# Mutating a nanobody against a Bacteroidota Ryr domain-containing protein

Target, a ryanodine receptor Ryr domain-containing protein from Bacteroidota: MSDVNFQGTQEEWEALVLKNKIKTIAMACHEANRVWCMSNGDYSQKHWEEAEQSQQDSVIKGVEYRLSNPNSSYSALHNAWMQYKINNGWIYGVIKDVEKKTHPCIAPFEQLPIHQKKKDVLFCAIVDALK

Starting nanobody binder: QVQLQESGGGLVQAGGSLRLSCAASGSIFPFAVNGWYRQAPGKQRELVAAISYFGDQLYANSVKGRFTISRDNAANTVYLQMNSLKPEDTAVYYCNVLNSVLLDGPEDYWGQGTQVTVSS

Predicted complex (target, then binder):
């Protein structure tokens, strides 16, 4: 294949640059959430590099959602995440358990403890600042 | 300011291999996207390969399967391994760094280039 389509290569380049930006924002969101969790006594979150791929993917999807829906409410982000989890068989549980598919935040946004609601506020603030 | 220096170019027979290096000096923002471009005489500069900070890769169809881009974030260096070289790979190869500076927009940095000549 000797034909070099400059516009096609440019599109691929732009996609790579956008993907890099989305992952950069996702990493910032993840690390901020980790520190927020620590301030509330939860030291269980791993750094981005050591986090499960499913966790990294979930954060990336959240960034993509907020970028596509920049004026949505904080509850809209939570609801989108929750609906995805429910569709994949997750249910409410006091403790996050990947094998049992339980998560303490599978509940309506307004019923979440304030420190959990602030995770979505922090997430959106970071995405909006870095976009 | 960031300065980029390419190395590893030279003369090689068709079918041979070369490894290009691009070392950055000075301050560089993290999360940069790196690229290798080439320009043959009388032709437009074209993207050969790119790698994101997170390791996502892109290759021009003409080099896919023969060239490999990699980066060493600790050494602030990007590499282009060129295998199965063909005379049509003859060009000046340029390193590019795109810093994603959100406040002032992205900034491109370019090296001075390194000559790769593939003899038949």
């Amino acid at each position: 294949m000797s034909d070099v389509n400059f516009q096609g290569t440019q599109e691929e380049w732009e996609a790579l640059v956008l993907k890099n930006k989305i992952k950069t924002i996702a990493m910032a969101c993840h690390e901020a959430n980790r520190v927020w969790c620590m301030s509330n006594g939860d030291y269980s979150q791993k750094h981005w590099e050591e986090a499960e791929q499913s966790q990294q993917d979930s954060v990336i999807k959240g960034v993509e959602y907020r970028l596509s829906n920049p004026n949505s409410s904080y509850s809209a982000l939570h609801n989108a995440w929750m609906q995805y989890k429910i569709n994949n068989g997750w249910i409410y549980g006091v403790i996050k358990d990947v094998e049992k598919k339980t998560h303490p935040c599978i509940a309506p946004f307004e019923q979440l403890p304030i420190h959990q609601k602030k995770k979505d506020v922090l997430f959106c603030a970071i995405v909006d600042a870095l976009k | 300011q960031v300065q980029l220096q390419e190395s590893g170019g030279g003369l090689v027979q068709a079918g041979g291999s070369l490894r290009l290096s691009c070392a950055a000096s000075g301050s560089i923002f993290p999360f940069a996207v790196n690229g290798w471009y080439r320009q043959a005489p009388g032709k437009q500069r074209e993207l050969v390969a790119a790698i994101s900070y997170f390791g996502d890769q892109l290759y021009a169809n003409s080099v896919k399967g023969r060239f490999t881009i990699s980066r060493d974030n600790a050494a602030n260096t990007v590499y282009l391994q060129m295998n199965s070289l063909k005379p049509e790979d003859t060009a000046v190869y340029y390193c590019n760094v795109l810093n994603s500076v959100l406040l002032d927009g992205p900034e491109d940095y370019w090296g001075q280039g390194t000559q790769v000549t593939v003899s038949s």

The site centred on the helical stretch of the target from Glu12 to Met27. It offered hydrophobic surface at Trp13, Leu16 and Val17, a polar amide at Asn20, and positive charges at Lys19 and Lys23. All structures and outcomes here came from a prediction model and may not reflect real binding. Numbering is sequential along each chain, rather than by an antibody scheme, and every mutation was in the binder.

Step 1. p.Phe31Pro/p.Leu98Tyr. Phe31 in CDR1 had touched target Thr24 and Met27, with a backbone hydrogen bond to Asn20, while Leu98 in CDR3 lay against target Trp13 and Val17. The predicted binding call was a gain, and both mutations were carried forward. Pro31 kept the packing without the hydrogen bond, Tyr98 additionally reached target Met1, and binder Val101 met target Leu130. The larger ring at 98 may have covered the hydrophobic patch better, though neither mutation was tested alone.

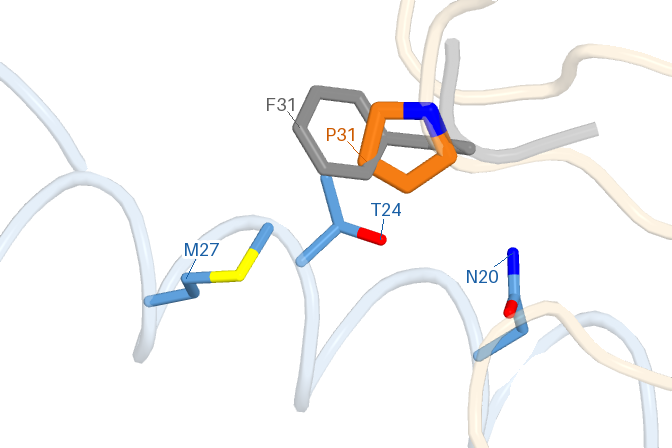
Binder p.Phe31Pro beside target Asn20, Thr24 and Met27, with the old side chain gray, the new one orange and target residues blue. Only one of the repeated predictions is pictured each time, with dashes for its possible hydrogen bonds; only those that persist from model to model count as bonds in the text.

Step 2. p.Leu58Phe/p.Tyr98Gln. Leu58 in CDR2 had contacted target Thr9, Glu12 and Trp13, and Tyr98 had covered target Met1, Trp13 and Val17. Modelled binding dropped sharply. Phe58 lost target Trp13, while Gln98 hydrogen-bonded to it but gave up Met1 and Val17. One polar bond was probably poor compensation for the lost hydrophobic cover.

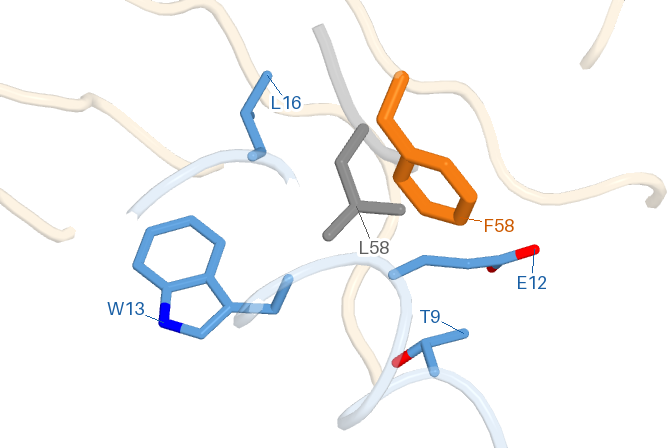
Binder p.Leu58Phe with target Thr9, Glu12, Trp13 and Leu16.

Step 3. p.Val33Pro/p.Val101Arg. Val33 in CDR1 had rested on target Leu16, Val17 and Asn20, and Val101 in CDR3 on target Lys21, Thr24 and Leu130. The variant's predicted affinity was far lower than that of the best design so far. The binder took a different pose, with Pro33 making no stable contact. Arg101 formed a salt bridge with target Asp120 and hydrogen bonds with His78 and Gln116, which apparently did not make up for the original fit.

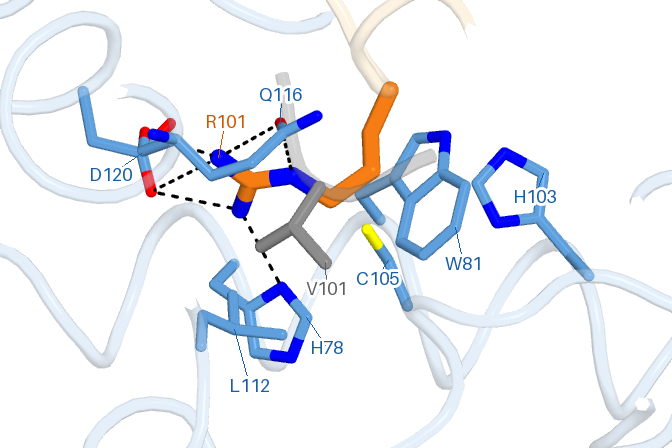
Binder p.Val101Arg with target His78, Trp81, Cys105, Gln116 and Asp120, the earlier binder superposed on the variant's pose.

Step 4. p.Ala32Arg/p.Ser52Gln. Ala32 in CDR1 had only grazed target Asn20, while Ser52 in CDR2 sat against target Leu16 and Asn20. The pair was expected to lower affinity greatly. The model could not place the binder reliably, so no new contacts could be read. Either longer side chain may have crowded the helix.

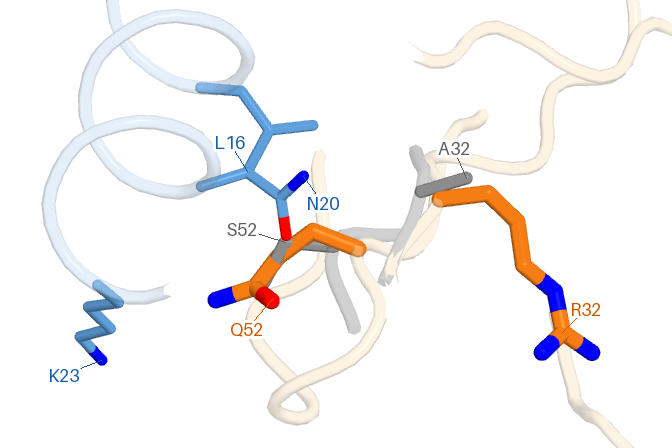
Binder p.Ala32Arg/p.Ser52Gln near target Leu16, Asn20 and Lys23.

Step 5. p.Ala32Gly/p.Tyr98Phe. Ala32 had been marginal to target Asn20, and Tyr98 had spanned target Met1, Trp13 and Val17. Computationally, the variant bound comparably to the best design so far, and it was not adopted. Both new residues reproduced the old contacts, suggesting that the ring at 98 mattered more than its hydroxyl.

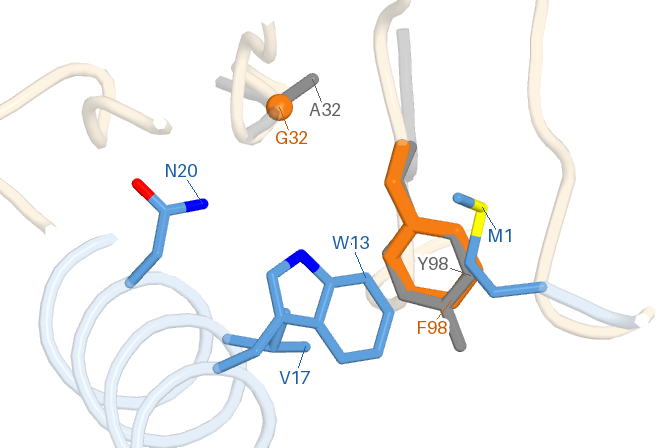
Binder p.Ala32Gly/p.Tyr98Phe with target Met1, Trp13, Val17 and Asn20.

Step 6. p.Ser52Lys/p.Tyr53Trp. Ser52 had adjoined target Leu16 and Asn20, and its CDR2 neighbour Tyr53 had made a backbone hydrogen bond to target Asn20. The predicted call was a large loss. No dependable pose emerged. Added bulk beside the helix, or a positive charge near target Lys19, could have been responsible.

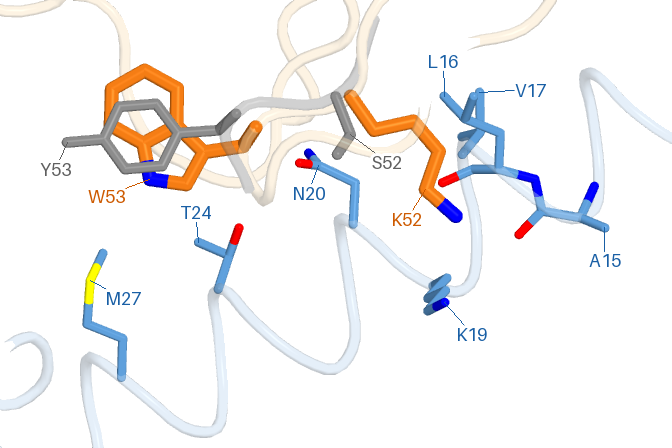
Binder p.Ser52Lys/p.Tyr53Trp, superposed on the earlier design's pose, with target Leu16, Lys19, Asn20 and Met27.

Step 7. p.Ser52Pro/p.Tyr53Asn. The same two residues, both in contact with target Asn20, were replaced. Modelled binding fell steeply, and the binder's position was again uncertain. Bulk was a less likely explanation here. Proline may instead have distorted the backbone that bonded to target Asn20, although the loss of the Tyr53 ring could also have contributed.

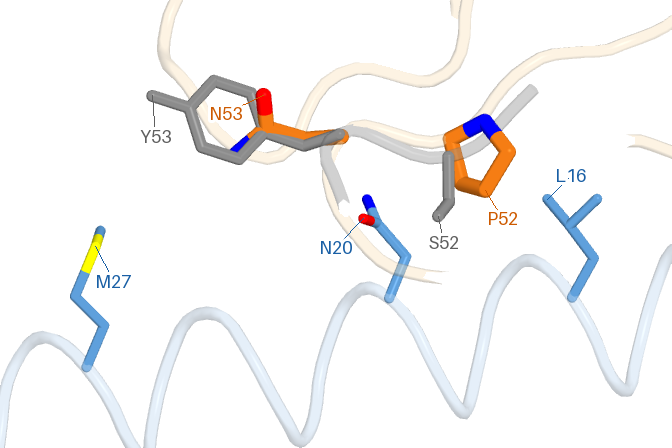
Binder p.Ser52Pro/p.Tyr53Asn near target Leu16, Asn20 and Met27.

Step 8. p.Tyr53Arg/p.Ser100Leu. Tyr53 had supplied its backbone bond to target Asn20, while Ser100 in CDR3 had brushed target Val17 and Lys21. Predicted affinity for this variant was lower. Arg53 touched target Met27 but lost the bond, and Leu100 leaned on target Lys21. Binder Pro31, Val33 and Ser52 also shed contacts, suggesting a looser seat on the helix.

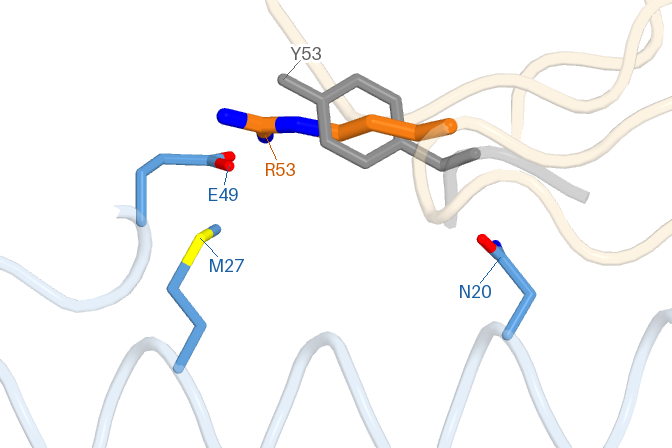
Binder p.Tyr53Arg with target Asn20, Met27 and Glu49.

Step 9. p.Leu58Ile/p.Val101Arg. Leu58 had lain against target Thr9, Glu12 and Trp13, and Val101 against target Lys21, Thr24 and Leu130. These mutations were expected to leave affinity about intact and were not kept. Ile58 traded target Thr9 for Leu16 while retaining Trp13. Arg101 found no lasting partner, but binder Leu102 took over target Leu130. Arginine at 101 was thus tolerable here, which cast suspicion on Pro33 in step 3.

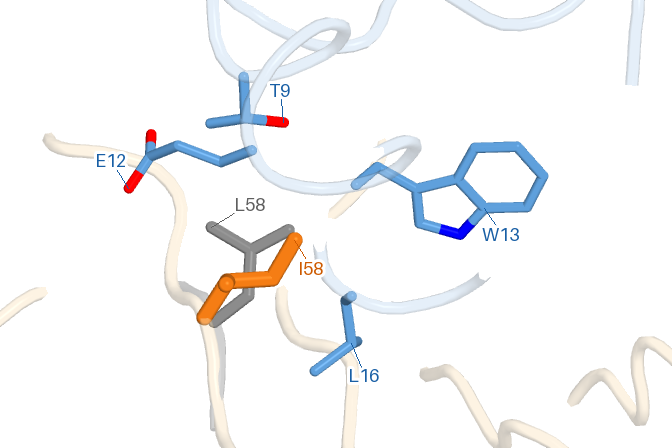
Binder p.Leu58Ile with target Thr9, Glu12, Trp13 and Leu16.

Step 10. p.Val33Lys/p.Asp108Ile. Val33 had faced target Leu16, Val17 and Asn20, and Asp108 in CDR3 had touched target Met1. Computationally, the variant bound much less favorably than the best design so far. It had no trustworthy pose. A long, charged lysine would plausibly fit badly against this largely hydrophobic surface, but its effect could not be separated from that of Ile108.

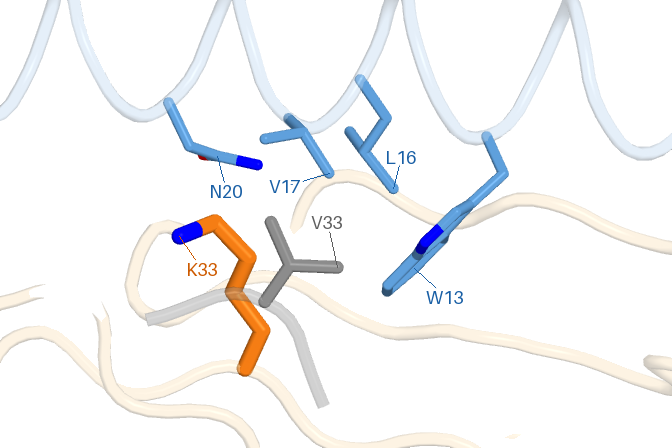
Binder p.Val33Lys near target Trp13, Leu16, Val17 and Asn20.

Step 11. p.Ser52Thr/p.Gln57Thr. Ser52 had contacted target Leu16 and Asn20, while Gln57 in CDR2 had only skimmed Leu16. The computed call was a gain, and both mutations were carried forward. The threonines kept the same partners, while binder Asp56 lost its salt bridge to target Lys19 and binder Val101 left target Leu130. The contacts did not explain the gain. An extra methyl at 52 may have fitted more snugly, or the branched residues may have steadied the loop.

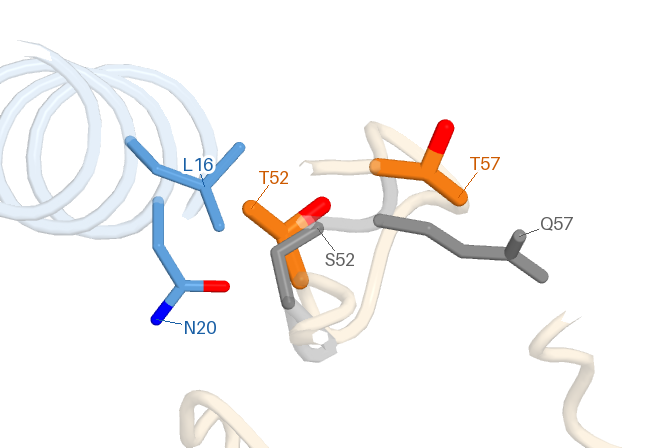
Binder p.Ser52Thr/p.Gln57Thr with target Leu16 and Asn20.

Step 12. p.Val33Pro/p.Leu58Ile. Val33 now touched target Val17 and Asn20, and Leu58 still met target Thr9, Glu12 and Trp13. Predicted binding dropped. Pro33 exchanged target Val17 for Trp13, and Ile58 exchanged target Thr9 for Leu16. Binder Leu47 and Ala50 gained target Trp13, but framework Tyr37 and Gln44 lost contacts with the target's N-terminal loop. Since Ile58 had been tolerated in step 9, proline was the likelier cause.

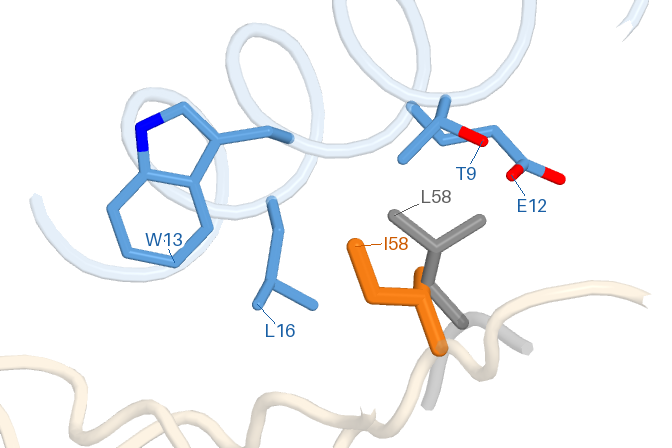
Binder p.Leu58Ile with target Thr9, Glu12, Trp13 and Leu16.

Step 13. p.Val33Pro/p.Asp104Gly. Val33 had the same partners, target Val17 and Asn20, while Asp104 in CDR3 had no persistent contact. The variant's computed affinity was lower. Pro33 retained only target Asn20, Gly104 stayed unengaged, and binder Leu47 lost its backbone hydrogen bond to target Gln7. The recurring losses with Pro33 suggested that valine better supported both the Val17 contact and the binder's overall seating.

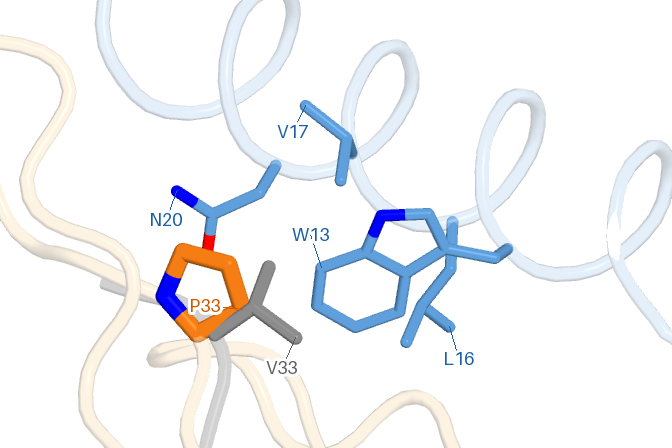
Binder p.Val33Pro with target Trp13, Leu16, Val17 and Asn20.

Step 14. p.Tyr59Ile/p.Asn96Gly. Tyr59 in CDR2 had been at the fringe of target Thr9, and Asn96 in CDR3 at the fringe of target Met1. The pair was expected to leave affinity essentially unchanged and was not retained. Neither replacement held a contact, although binder Val33, Leu47 and Ala50 picked up target Trp13. Both positions appeared peripheral.

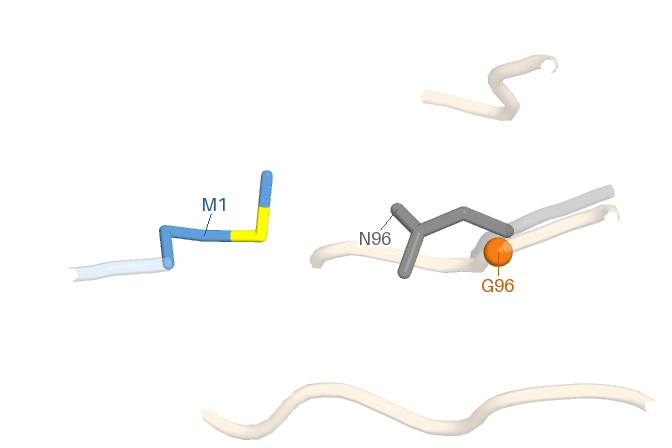
Binder p.Asn96Gly near target Met1.

Step 15. p.Phe54Met/p.Ser100Thr. Phe54 in CDR2 had spread across target Asn20, Lys23, Thr24, Met27 and Trp48, while Ser100 had scarcely reached target Val17. Computationally, the variant bound far less favorably than the best design so far. Met54 kept only target Lys23. Thr100 settled against target Val17 and Lys21, and binder Asp56 regained its salt bridge to target Lys19. These additions probably could not replace the broad aromatic face.

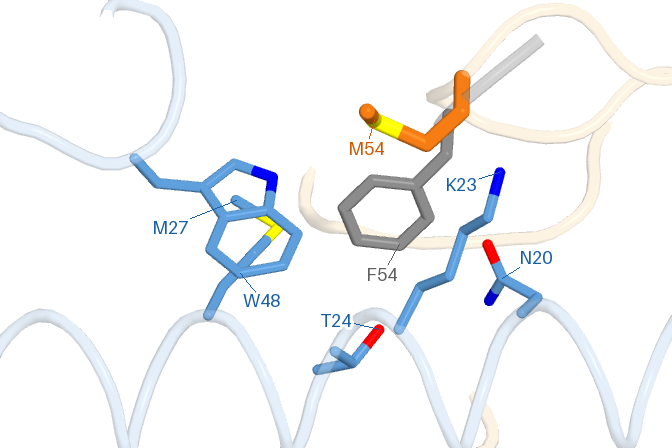
Binder p.Phe54Met with target Asn20, Lys23, Thr24, Met27 and Trp48.

Step 16. p.Asp56Arg/p.Val101Leu. Asp56 in CDR2 had touched target Lys19 and formed a salt bridge with Lys23, while Val101 had met target Lys21 and Thr24. The predicted call was a loss. Arg56 left both lysines and merely grazed target Leu16, and Leu101 kept only target Thr24. Reversing the charge beside two lysines was the most plausible cause.

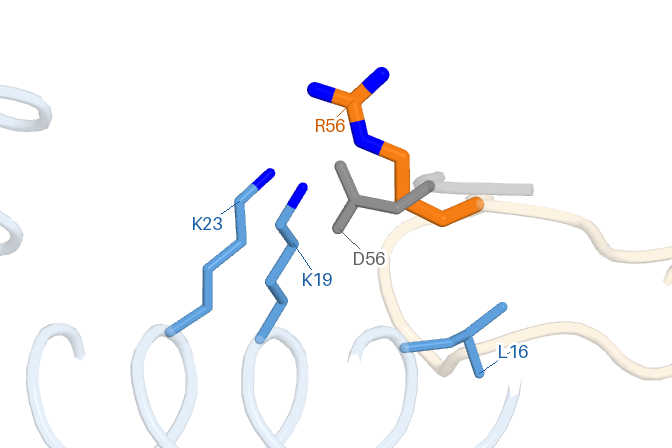
Binder p.Asp56Arg with target Leu16, Lys19 and Lys23.

Step 17. p.Tyr53Thr/p.Leu103Ile. Tyr53 had hydrogen-bonded through its backbone to target Asn20, and Leu103 in CDR3 had lightly touched target Ala129. Modelled binding declined. Thr53 lost the bond, Ile103 had no stable partner, and binder Phe54 slipped off target Met27. As in step 8, the tyrosine side chain may have been needed to hold the loop's backbone in place.

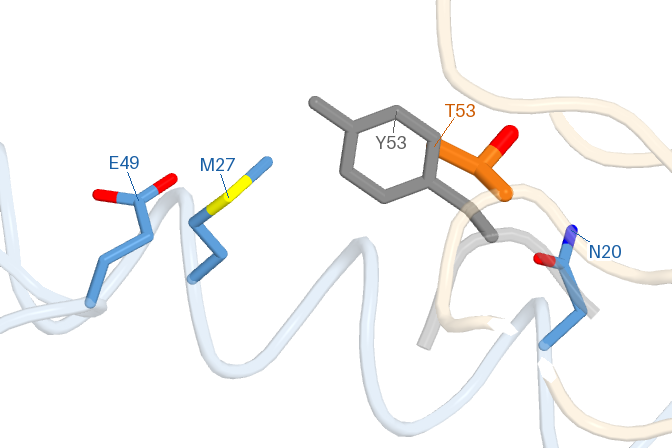
Binder p.Tyr53Thr with target Asn20, Met27 and Glu49.

Step 18. p.Ala32Leu/p.Tyr98Leu. Ala32 had just reached target Asn20, and Tyr98 had bridged target Met1, Trp13 and Val17. Predicted affinity for the variant was lower. Leu32 remained marginal, while Leu98, the starting residue, lost target Met1. Framework Gln44 and Arg45 also let go of target Asn5. This was consistent with a ring at 98 helping to secure the N-terminal loop, though Leu32 may have shared in the loss.

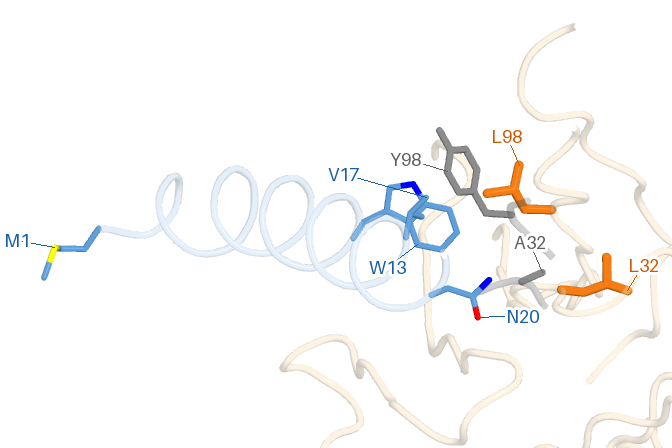
Binder p.Ala32Leu/p.Tyr98Leu with target Met1, Trp13, Val17 and Asn20.

The best design overall came from step 11 and carried p.Phe31Pro/p.Ser52Thr/p.Gln57Thr/p.Leu98Tyr. It was predicted to bind far better than the starting nanobody, with a confidently modelled interface.

Final nanobody: QVQLQESGGGLVQAGGSLRLSCAASGSIFPPAVNGWYRQAPGKQRELVAAITYFGDTLYANSVKGRFTISRDNAANTVYLQMNSLKPEDTAVYYCNVYNSVLLDGPEDYWGQGTQVTVSS

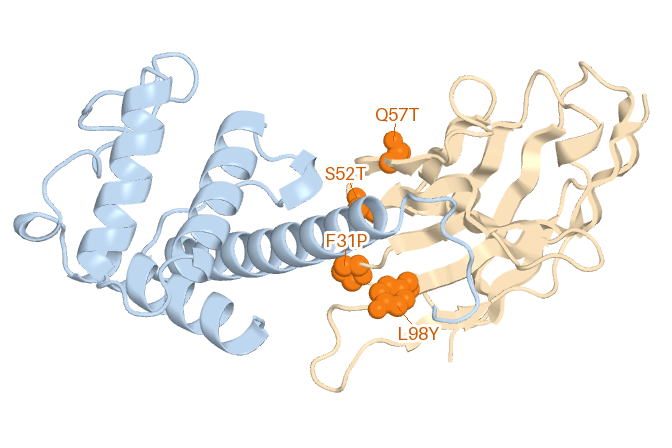
The whole final complex, with the target pale blue, the binder pale orange and side chains that differ from the start as orange spheres.

For this target, the predictions favored two aromatic anchors on the binder: Phe54 across target Asn20, Lys23, Thr24, Met27 and Trp48, and tyrosine or phenylalanine at 98 over target Met1, Trp13 and Val17. They favored compact residues along the helix, namely Val33 and a small hydroxyl-bearing Thr52, with leucine or possibly isoleucine at 58 against target Trp13. In the final model, the backbones of binder Pro31 and Tyr53 hydrogen-bonded to target Asn20, and acidic binder Asp56 paired with target Lys23. The framework held the target's N-terminal loop, with Arg45 and Leu47 making backbone hydrogen bonds to target Asn5.

The predictions disfavored variants with proline or lysine at binder position 33, long side chains or proline at 52, a replacement for Tyr53, a positive charge at 56, or loss of the ring at 54 or 98. Because mutations always came in pairs, these preferences remained inferences, best supported where the same pattern recurred with different partners.